A nanobody against a putative nisin-resistance protein

The problem at this site is to cover greasy side chains without stranding the polar groups among them. The target, a putative nisin-resistance protein from Lactobacillales, presents strands and loops where acidic residues and backbone hydrogen-bonding groups lie alongside tyrosine, leucine and isoleucine. The structures here are models, so every effect on binding is a prediction and none is a measurement.

The target sequence is MHKKIYKSVIVDLRGNTGGDMAPMILGLSAILPDGKLFSYVDRNNDLEPVTLKSGELNSNISTIKISDNKKIKKVPIAILIDSNTGSSGELTALCFKGIPNVKFFGSDSTGYTSANQTVYLYDGSTLQITSAFVKDRTNKIYKNVPINPDVQTNNSKSSAIEWIKSQLK

The starting nanobody is QVQLAESGGGLVQPGGSLRLSCSASGGFTFKRYSGWYRQAPGKQRELVASIIDDYGPTTNYADSVKGRFTISRDNVEKRVYLEMNNLKPEDTAVYYCNAKGIAFNYWGQGTQVTVSS

The two are predicted to dock like this:
Amino acid sequence: MHKKIYKSVIVDLRGNTGGDMAPMILGLSAILPDGKLFSYVDRNNDLEPVTLKSGELNSNISTIKISDNKKIKKVPIAILIDSNTGSSGELTALCFKGIPNVKFFGSDSTGYTSANQTVYLYDGSTLQITSAFVKDRTNKIYKNVPINPDVQTNNSKSSAIEWIKSQLK
Amino acid sequence: QVQLAESGGGLVQPGGSLRLSCSASGGFTFKRYSGWYRQAPGKQRELVASIIDDYGPTTNYADSVKGRFTISRDNVEKRVYLEMNNLKPEDTAVYYCNAKGIAFNYWGQGTQVTVSS
């Protein structure tokens, strides 16, 4: 078994328009702290947190468990986002807000920062109900607004590499 | 975490009555949507009754149960009920409580209702 030593991490979410949230977040579990990642929030300020613990999310979200759930040592983490970072890609990015060793680079994300639920009626027809917006670890609420990067740049990867170099030396 | 639990199922003769109850743990409050579904062996799960609050509380019932079944909700006791009257053999199924939270969808484990002579 080889031990992996990381000096830094780049999480590239540019062009990530969404998909399955649980695999994306769980694939990053080694660099995310356990506990609340973000919360859904309704118009009454009631919350439903998305939590990470020991390689699992809430059981009602996913049954996937990452068997190697060790955290790596804290290192600089750069998150790259752009205007195509949307939906579950945005939720994945939001899991990193408020972490001291993390910095965001690029351009504003898409702004699909809400949740709706589908209900089925007796005749097979459907009704969409608007249920939630997203609240990050810093208590910022996203109501269909984009994530803003810490560094606005058209050269997000190059800027991230320069920042990482400054943190390591 | 939030768990839904059904109770009140059992064996009953045709024409009889049962009252199903669904409780929630973990501080969950039934809000915008609560419902009862059922699934008979070899059949798809189907909606039986629901309460939707988006434009004031509205109840919906499957045609097969209208006039016989009543859904209700008690937000103080954090329960949803299904009163089933004039039960028929075709009502035999596992009955599931369903509730939607803010973004999450919750299901109970189900309770068996058997209508047989």

Numbering runs sequentially along each chain. At the start, the binder's CDR3 residues I102, A103 and F104 make backbone hydrogen bonds to target E48, and binder Y106 hydrogen-bonds to it too. In CDR1, K31 forms salt bridges with target D42 and D46, while I52 in CDR2 leans on target L127. All swaps are in the binder, and each round is compared with the incumbent, the best design so far.

Round 1 tries I52Q, G101R and I102H, and predicted affinity decreases sharply. The variant cannot be placed reliably, so only the old contacts offer clues. Binder I102 lay among target Y40, V41, L47 and A132, and I52 against target L127. Polar replacements plausibly suit both places less well.

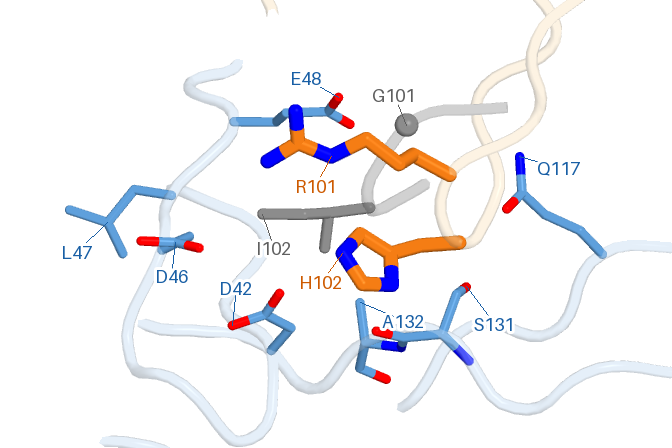
I102H and G101R, laid onto the earlier design's pose near target D46, L47 and E48, with old side chains gray, new ones orange and target residues blue. In every panel, a dashed line is a polar contact in that particular model; the discussion ignores those that don't recur across predictions.

With Y33H, I102A and F104W in round 2, the modelled interaction gets much weaker. No dependable pose emerges. Alanine would leave much of I102's space empty, tryptophan may crowd the spot F104 held between target Y40 and I61, and histidine offers target V119 a more polar neighbor.

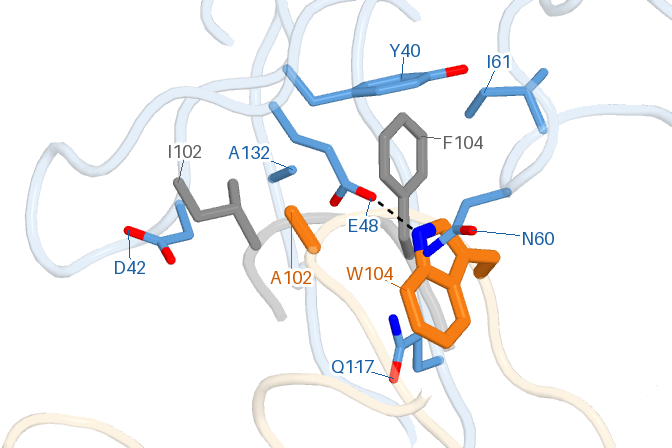
I102A and F104W, with target Y40, E48, I61 and A132.

Round 3, with Y33F, K100V and F104Y, comes out behind in the prediction. The swaps remove a hydroxyl near target V119, remove a charge near target Q117 and add a hydroxyl near target Y40. With the binding geometry uncertain, contacts cannot say which matters.

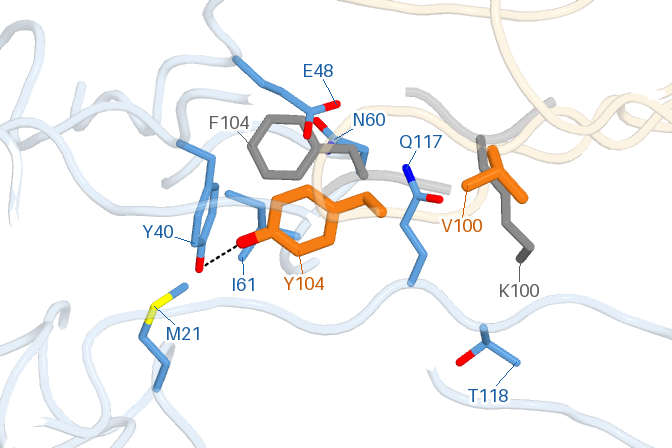
F104Y and K100V, with target Y40, E48, I61 and Q117.

For K100Q, I102L and A103Y in round 4, computed binding goes far down. The model finds no convincing arrangement. Binder K100 touched target Q117 and V119, while 102 and 103 both bonded to target E48 through their backbone. Altered branching and a large ring could disturb that close approach.

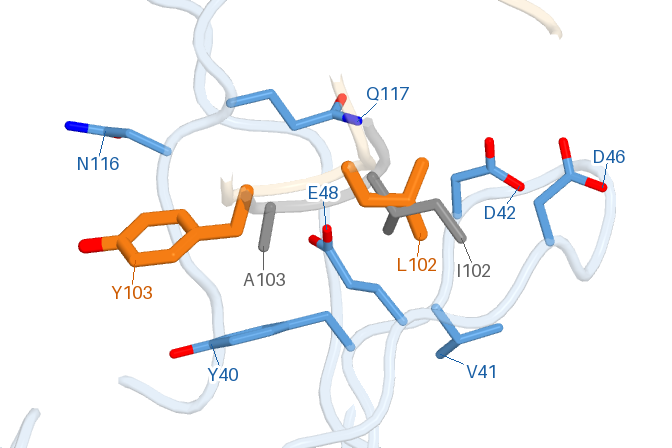
I102L and A103Y, with target Y40, D42, E48 and Q117.

Round 5 brings R32K, I52Y and K100V, and predicted affinity increases. Binder Y52 keeps the contact with target L127 and extends to I129. V100 retains target Q117 and exchanges V119 for I129, while K32 only grazes target T130. More nonpolar cover over I129 is a reasonable explanation, even though binder F104 loses its backbone bond to target Q117. K100V also appeared in round 3, so it is no guarantee of a gain. All three swaps carry forward.

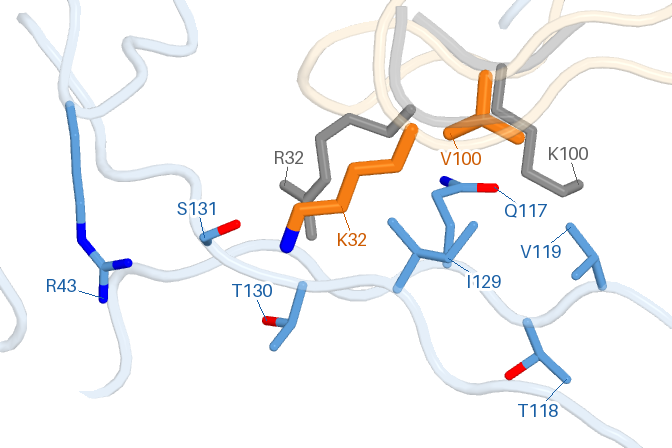
K100V and R32K, with target Q117, V119, I129 and T130.

In round 6, the combination of P57V, G101R and F104Y is computed to be unfavorable. Binder R101 gains a salt bridge to target D46, and Y104 hydrogen-bonds to the backbone of target P49 and V50. Position 57 has no lasting contact before or after. The contacts do not explain the decline, though burying new polar groups does cost them their bonds to water.

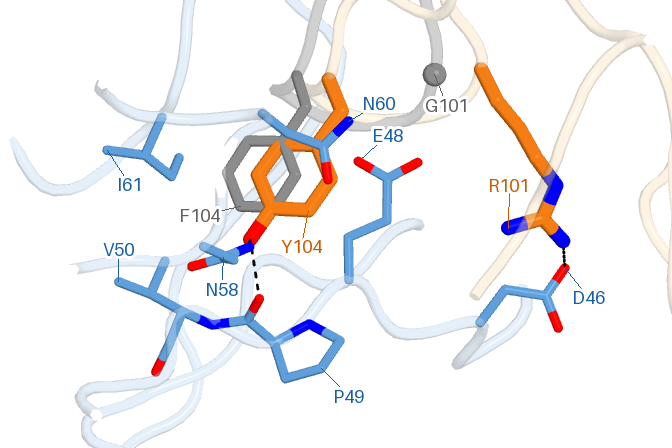
F104Y and G101R, with target D46, E48, P49 and V50.

Round 7 introduces K32F, Y52A and Y106W, and the modelled interaction gets far weaker. The pose is unresolved. Alanine removes the ring that covered target L127 and I129, and tryptophan lacks the hydroxyl that binder Y106 could offer target E48. Either might matter, as might the charge lost at 32.

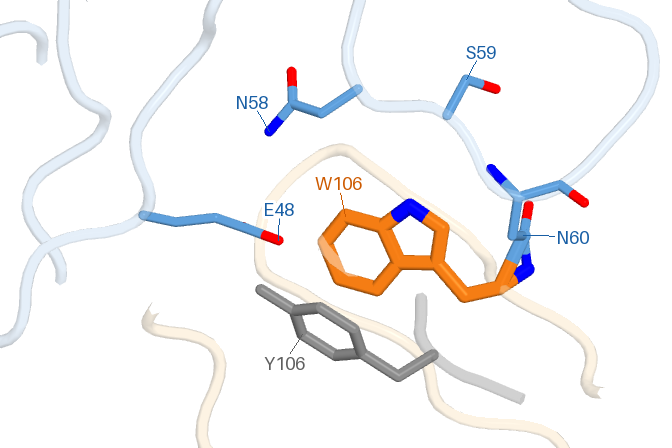
Y106W, with target E48, S59 and N60.

K31R, Y33M and G101E, in round 8, come out well behind in the prediction. There is no trustworthy structure to inspect. Glutamate at 101 would put a negative charge near target E48, and repulsion is a sensible suspicion. The other swaps reshape the partner of target D42 and D46 and remove the ring over target V119 and I129.

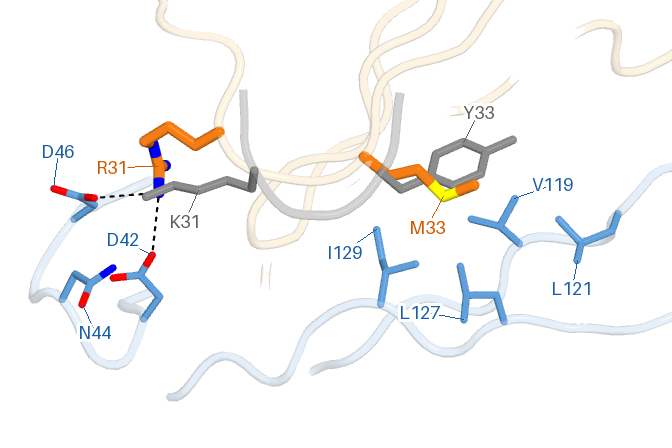
K31R and Y33M, with target D42, D46, V119 and I129.

Round 9 tries D54T, G101R and A103I, and computed binding goes up. Where alanine's packing was limited to target Y40, binder I103 also reaches A115, N116 and A132, keeping its backbone bonds to E48 and Q117. It appears to fill spare room. Binder T54 picks up target L127, and R101 lies along target E48 while bonding to the backbone of target L47.

Elsewhere, binder Y52 trades target I129 for L121, and the binder's framework N60 engages target L121 and Y122. The gain comes despite binder K31 losing its salt bridges, and belongs to the three swaps jointly. They all enter the incumbent.

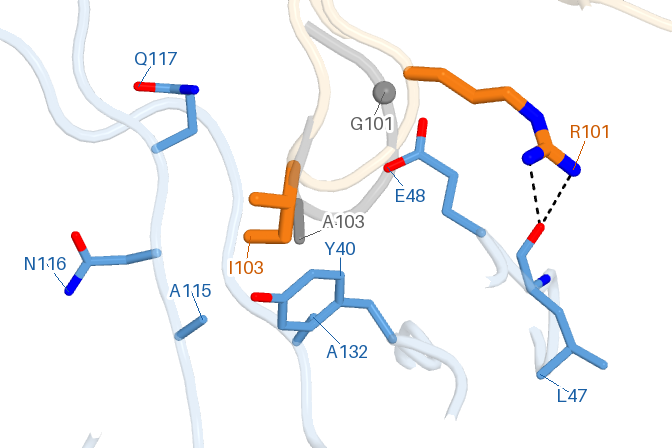
A103I and G101R, with target Y40, E48, A115, N116 and A132.

With P57V, V100I and F104Y in round 10, predicted affinity is essentially unchanged. Binder I100 meets the same target Q117 and I129 as valine, and V57 stays clear of the target. Y104 bonds to the backbone of target P49 but gives up V50 and N58, while binder R101 trades its packing against target E48 for a salt bridge to D46. These exchanges may simply cancel, and the incumbent stays.

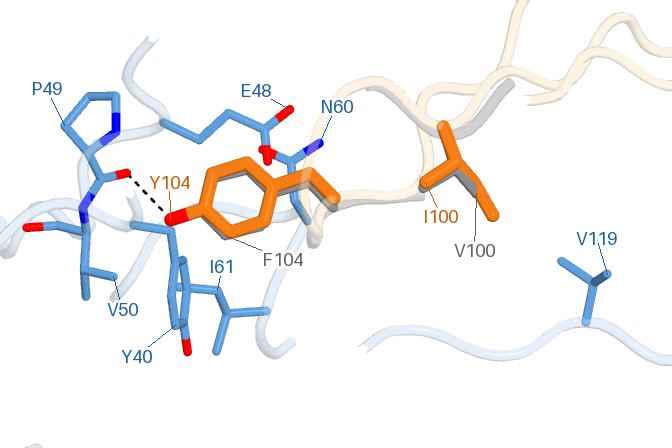
F104Y and V100I, with target Y40, E48, P49 and V119.

Round 11 makes the swaps Y52H, I103L and N105D, which together are computed to be strongly unfavorable. Binder H52 no longer holds target L121 or L127. L103 still touches target Y40, A115 and A132, but loses N116 and the backbone bond to Q117, suggesting that branching matters as well as size. D105 keeps the backbone bond to target N60, though it adds an acid facing an already acidic site.

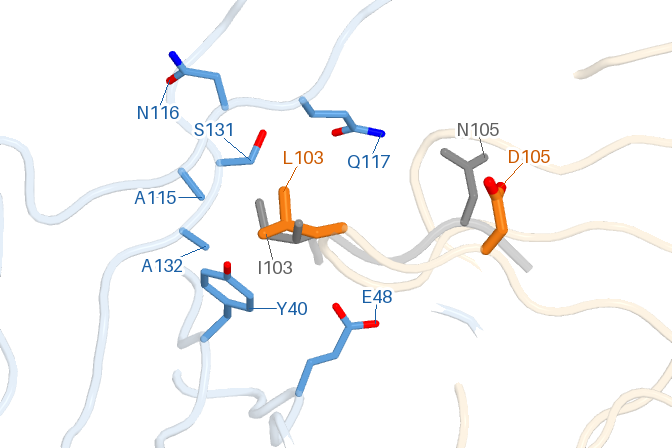
I103L and N105D, with target Y40, A115, N116 and Q117.

After T54G, R101G and I103V in round 12, computed binding goes down steeply. Every swap trims a side chain. Binder G54 lets go of target L127, G101 loses the bond to the backbone of target L47, and V103 loses target N116, A132 and its backbone bond to Q117. Binder K31 regains a salt bridge to target D46, but that apparently cannot offset the thinner packing.

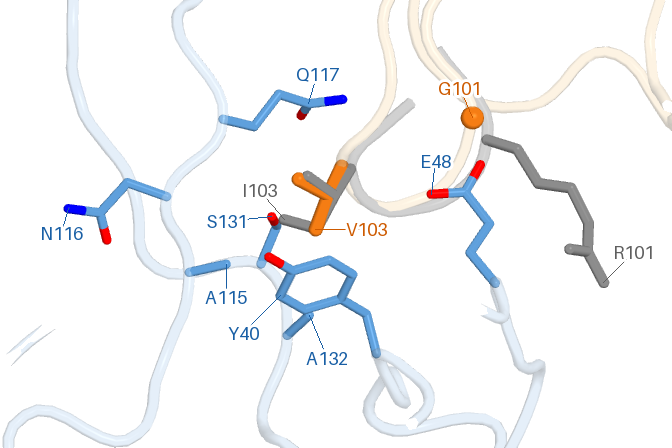
I103V and R101G, with target E48, N116, Q117 and A132.

In round 13, with F28V, S34A and F104Y, the modelled interaction gets stronger. Binder Y104 now hydrogen-bonds to target Y40 and stays against E48 and I61, withdrawing from P49, V50, N58 and N60. Binder K31 pairs with target D46, and Y106 settles against target N60. Neither 28 nor 34 makes lasting contact, so any effect is probably indirect, through the shape of CDR1. F104Y was also present in rounds 3, 6 and 10 without a gain, so its value may depend on context. This variant becomes the incumbent.

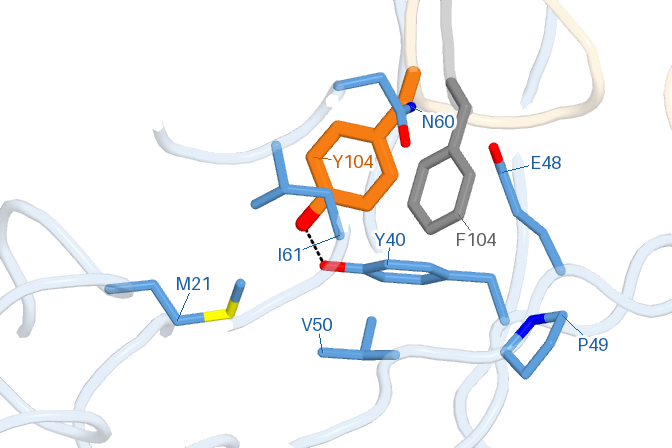
F104Y, with target Y40, E48, P49 and I61.

Round 14 tests Y33V, I102V and Y106H, and predicted affinity decreases greatly. Binder V33 keeps target V119 but loses I129, as does binder V100. V102 gains target Y40 while losing D42 and the backbone bond to T130. H106 bonds to both target E48 and N60, so the likelier costs are exposing I129 and loosening the fit at 102.

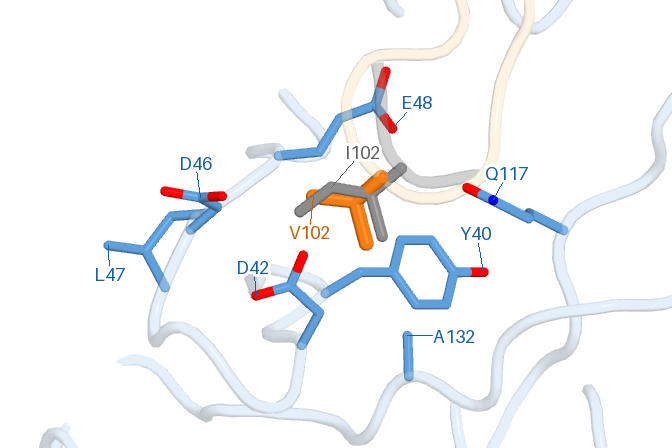
I102V, with target Y40, D42, D46 and E48.

V100Y, Y104K and Y106L make up round 15, which falls far behind in the prediction. The complex cannot be modelled with any certainty. Tyrosine may be too bulky for valine's place by target Q117 and I129. Lysine removes the ring between target Y40 and I61, and leucine cannot hydrogen-bond to target E48 through its side chain.

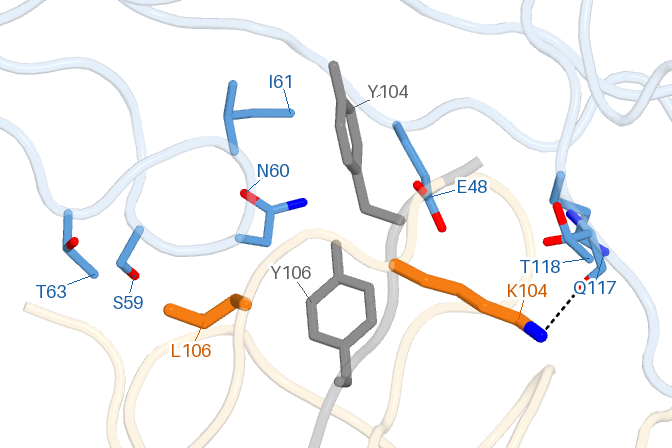
Y104K and Y106L, with target E48, N60 and I61.

For T54Y, R101G and Y104F in round 16, computed binding goes down heavily. Binder Y54 still touches target L127 but finds no new partner. G101 forfeits the bond to the backbone of target L47, and F104 forfeits the one to target Y40. As in round 12, which also changed 54 and 101, binder Y33 leaves target I129 and the binder's framework L47 leaves target L121. The damage seems to spread beyond the swapped positions.

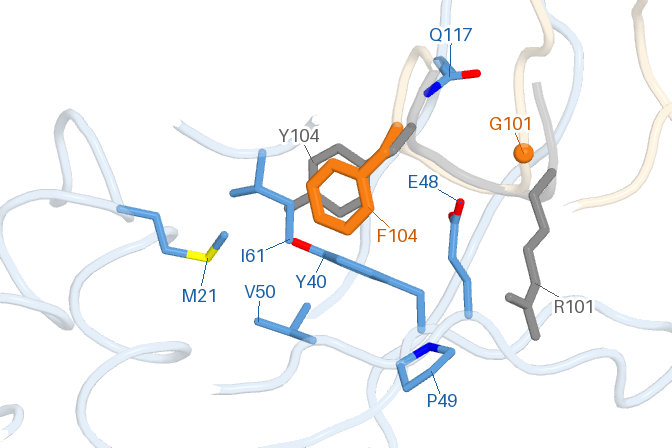
Y104F and R101G, with target Y40, E48, V50 and I61.

Round 17 combines K32Y, Y55N and I102Y, and the modelled interaction becomes much weaker. The variant's placement is uncertain. In the incumbent, binder K32 forms salt bridges with target D42 and D46, which tyrosine cannot do, and Y55 rests on target L127. A ring at 102 may also be too large for the space beside target D42 and L47.

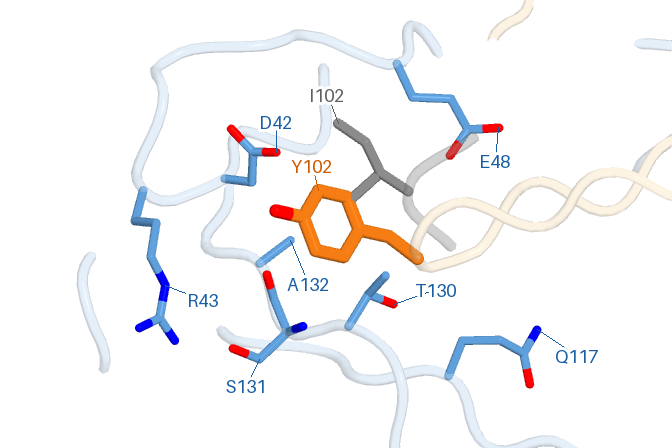
I102Y, laid onto the earlier design's pose, with target D42, E48, T130 and A132.

Y52V, I103L and Y104S follow in round 18, and predicted affinity decreases markedly. No reliable geometry results. Valine would cover less of target L121 and L127, leucine repeats the altered branching near target N116, and serine keeps a hydroxyl without the ring that could carry it to target Y40.

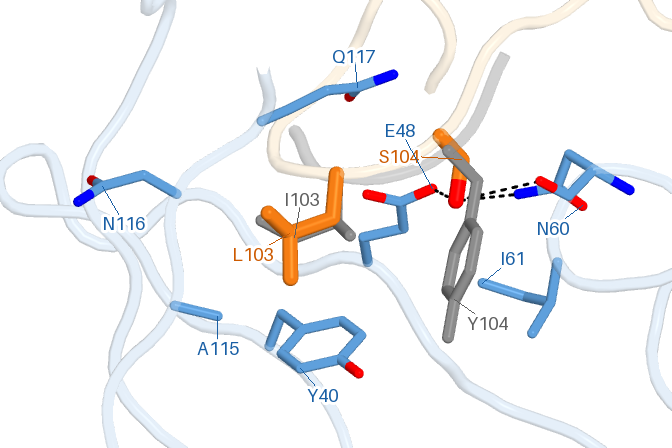
I103L and Y104S, with target Y40, I61, A115 and N116.

The best design overall is that of round 13, carrying F28V, R32K, S34A, I52Y, D54T, K100V, G101R, A103I and F104Y. Its interface is modelled with confidence, and its predicted binding is far stronger than that of the start.

Its sequence is QVQLAESGGGLVQPGGSLRLSCSASGGVTFKKYAGWYRQAPGKQRELVASIYDTYGPTTNYADSVKGRFTISRDNVEKRVYLEMNNLKPEDTAVYYCNAVRIIYNYWGQGTQVTVSS

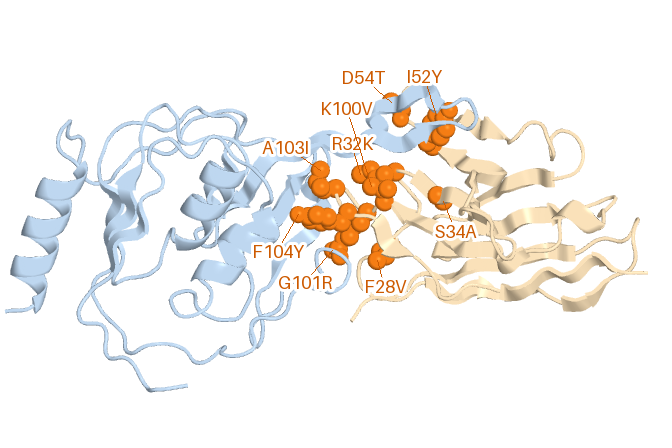
The whole final complex, with the target pale blue, the binder pale orange and side chains that differ from the start as orange spheres.

What the predictions favor is a CDR3 whose backbone at 102 to 104 bonds to target E48, with closely fitting side chains around it. That means isoleucine at 102, isoleucine at 103 against target Y40, A115, N116 and A132, and an aromatic ring at 104, tyrosine in the best design. Binder 100 suits valine, or perhaps isoleucine, by target I129, and tyrosine at 106 supplies another bond to target E48. Arginine at 101 is favored when it lies along target E48 and reaches the backbone of target L47.

Beyond CDR3, the predictions favor tyrosines at binder 33, 52 and 55, with threonine at 54, over the nonpolar patch of target V119, L121, L127 and I129. Lysines at binder 31 and 32 complement target D42 and D46. They argue against shrinking or reshaping either CDR3 isoleucine, removing the tyrosine rings or adding acids to CDR3, and a new salt bridge does not by itself signal better computed binding. Because the swaps always came in groups, these preferences are inferences from combinations, and none is established for a single residue.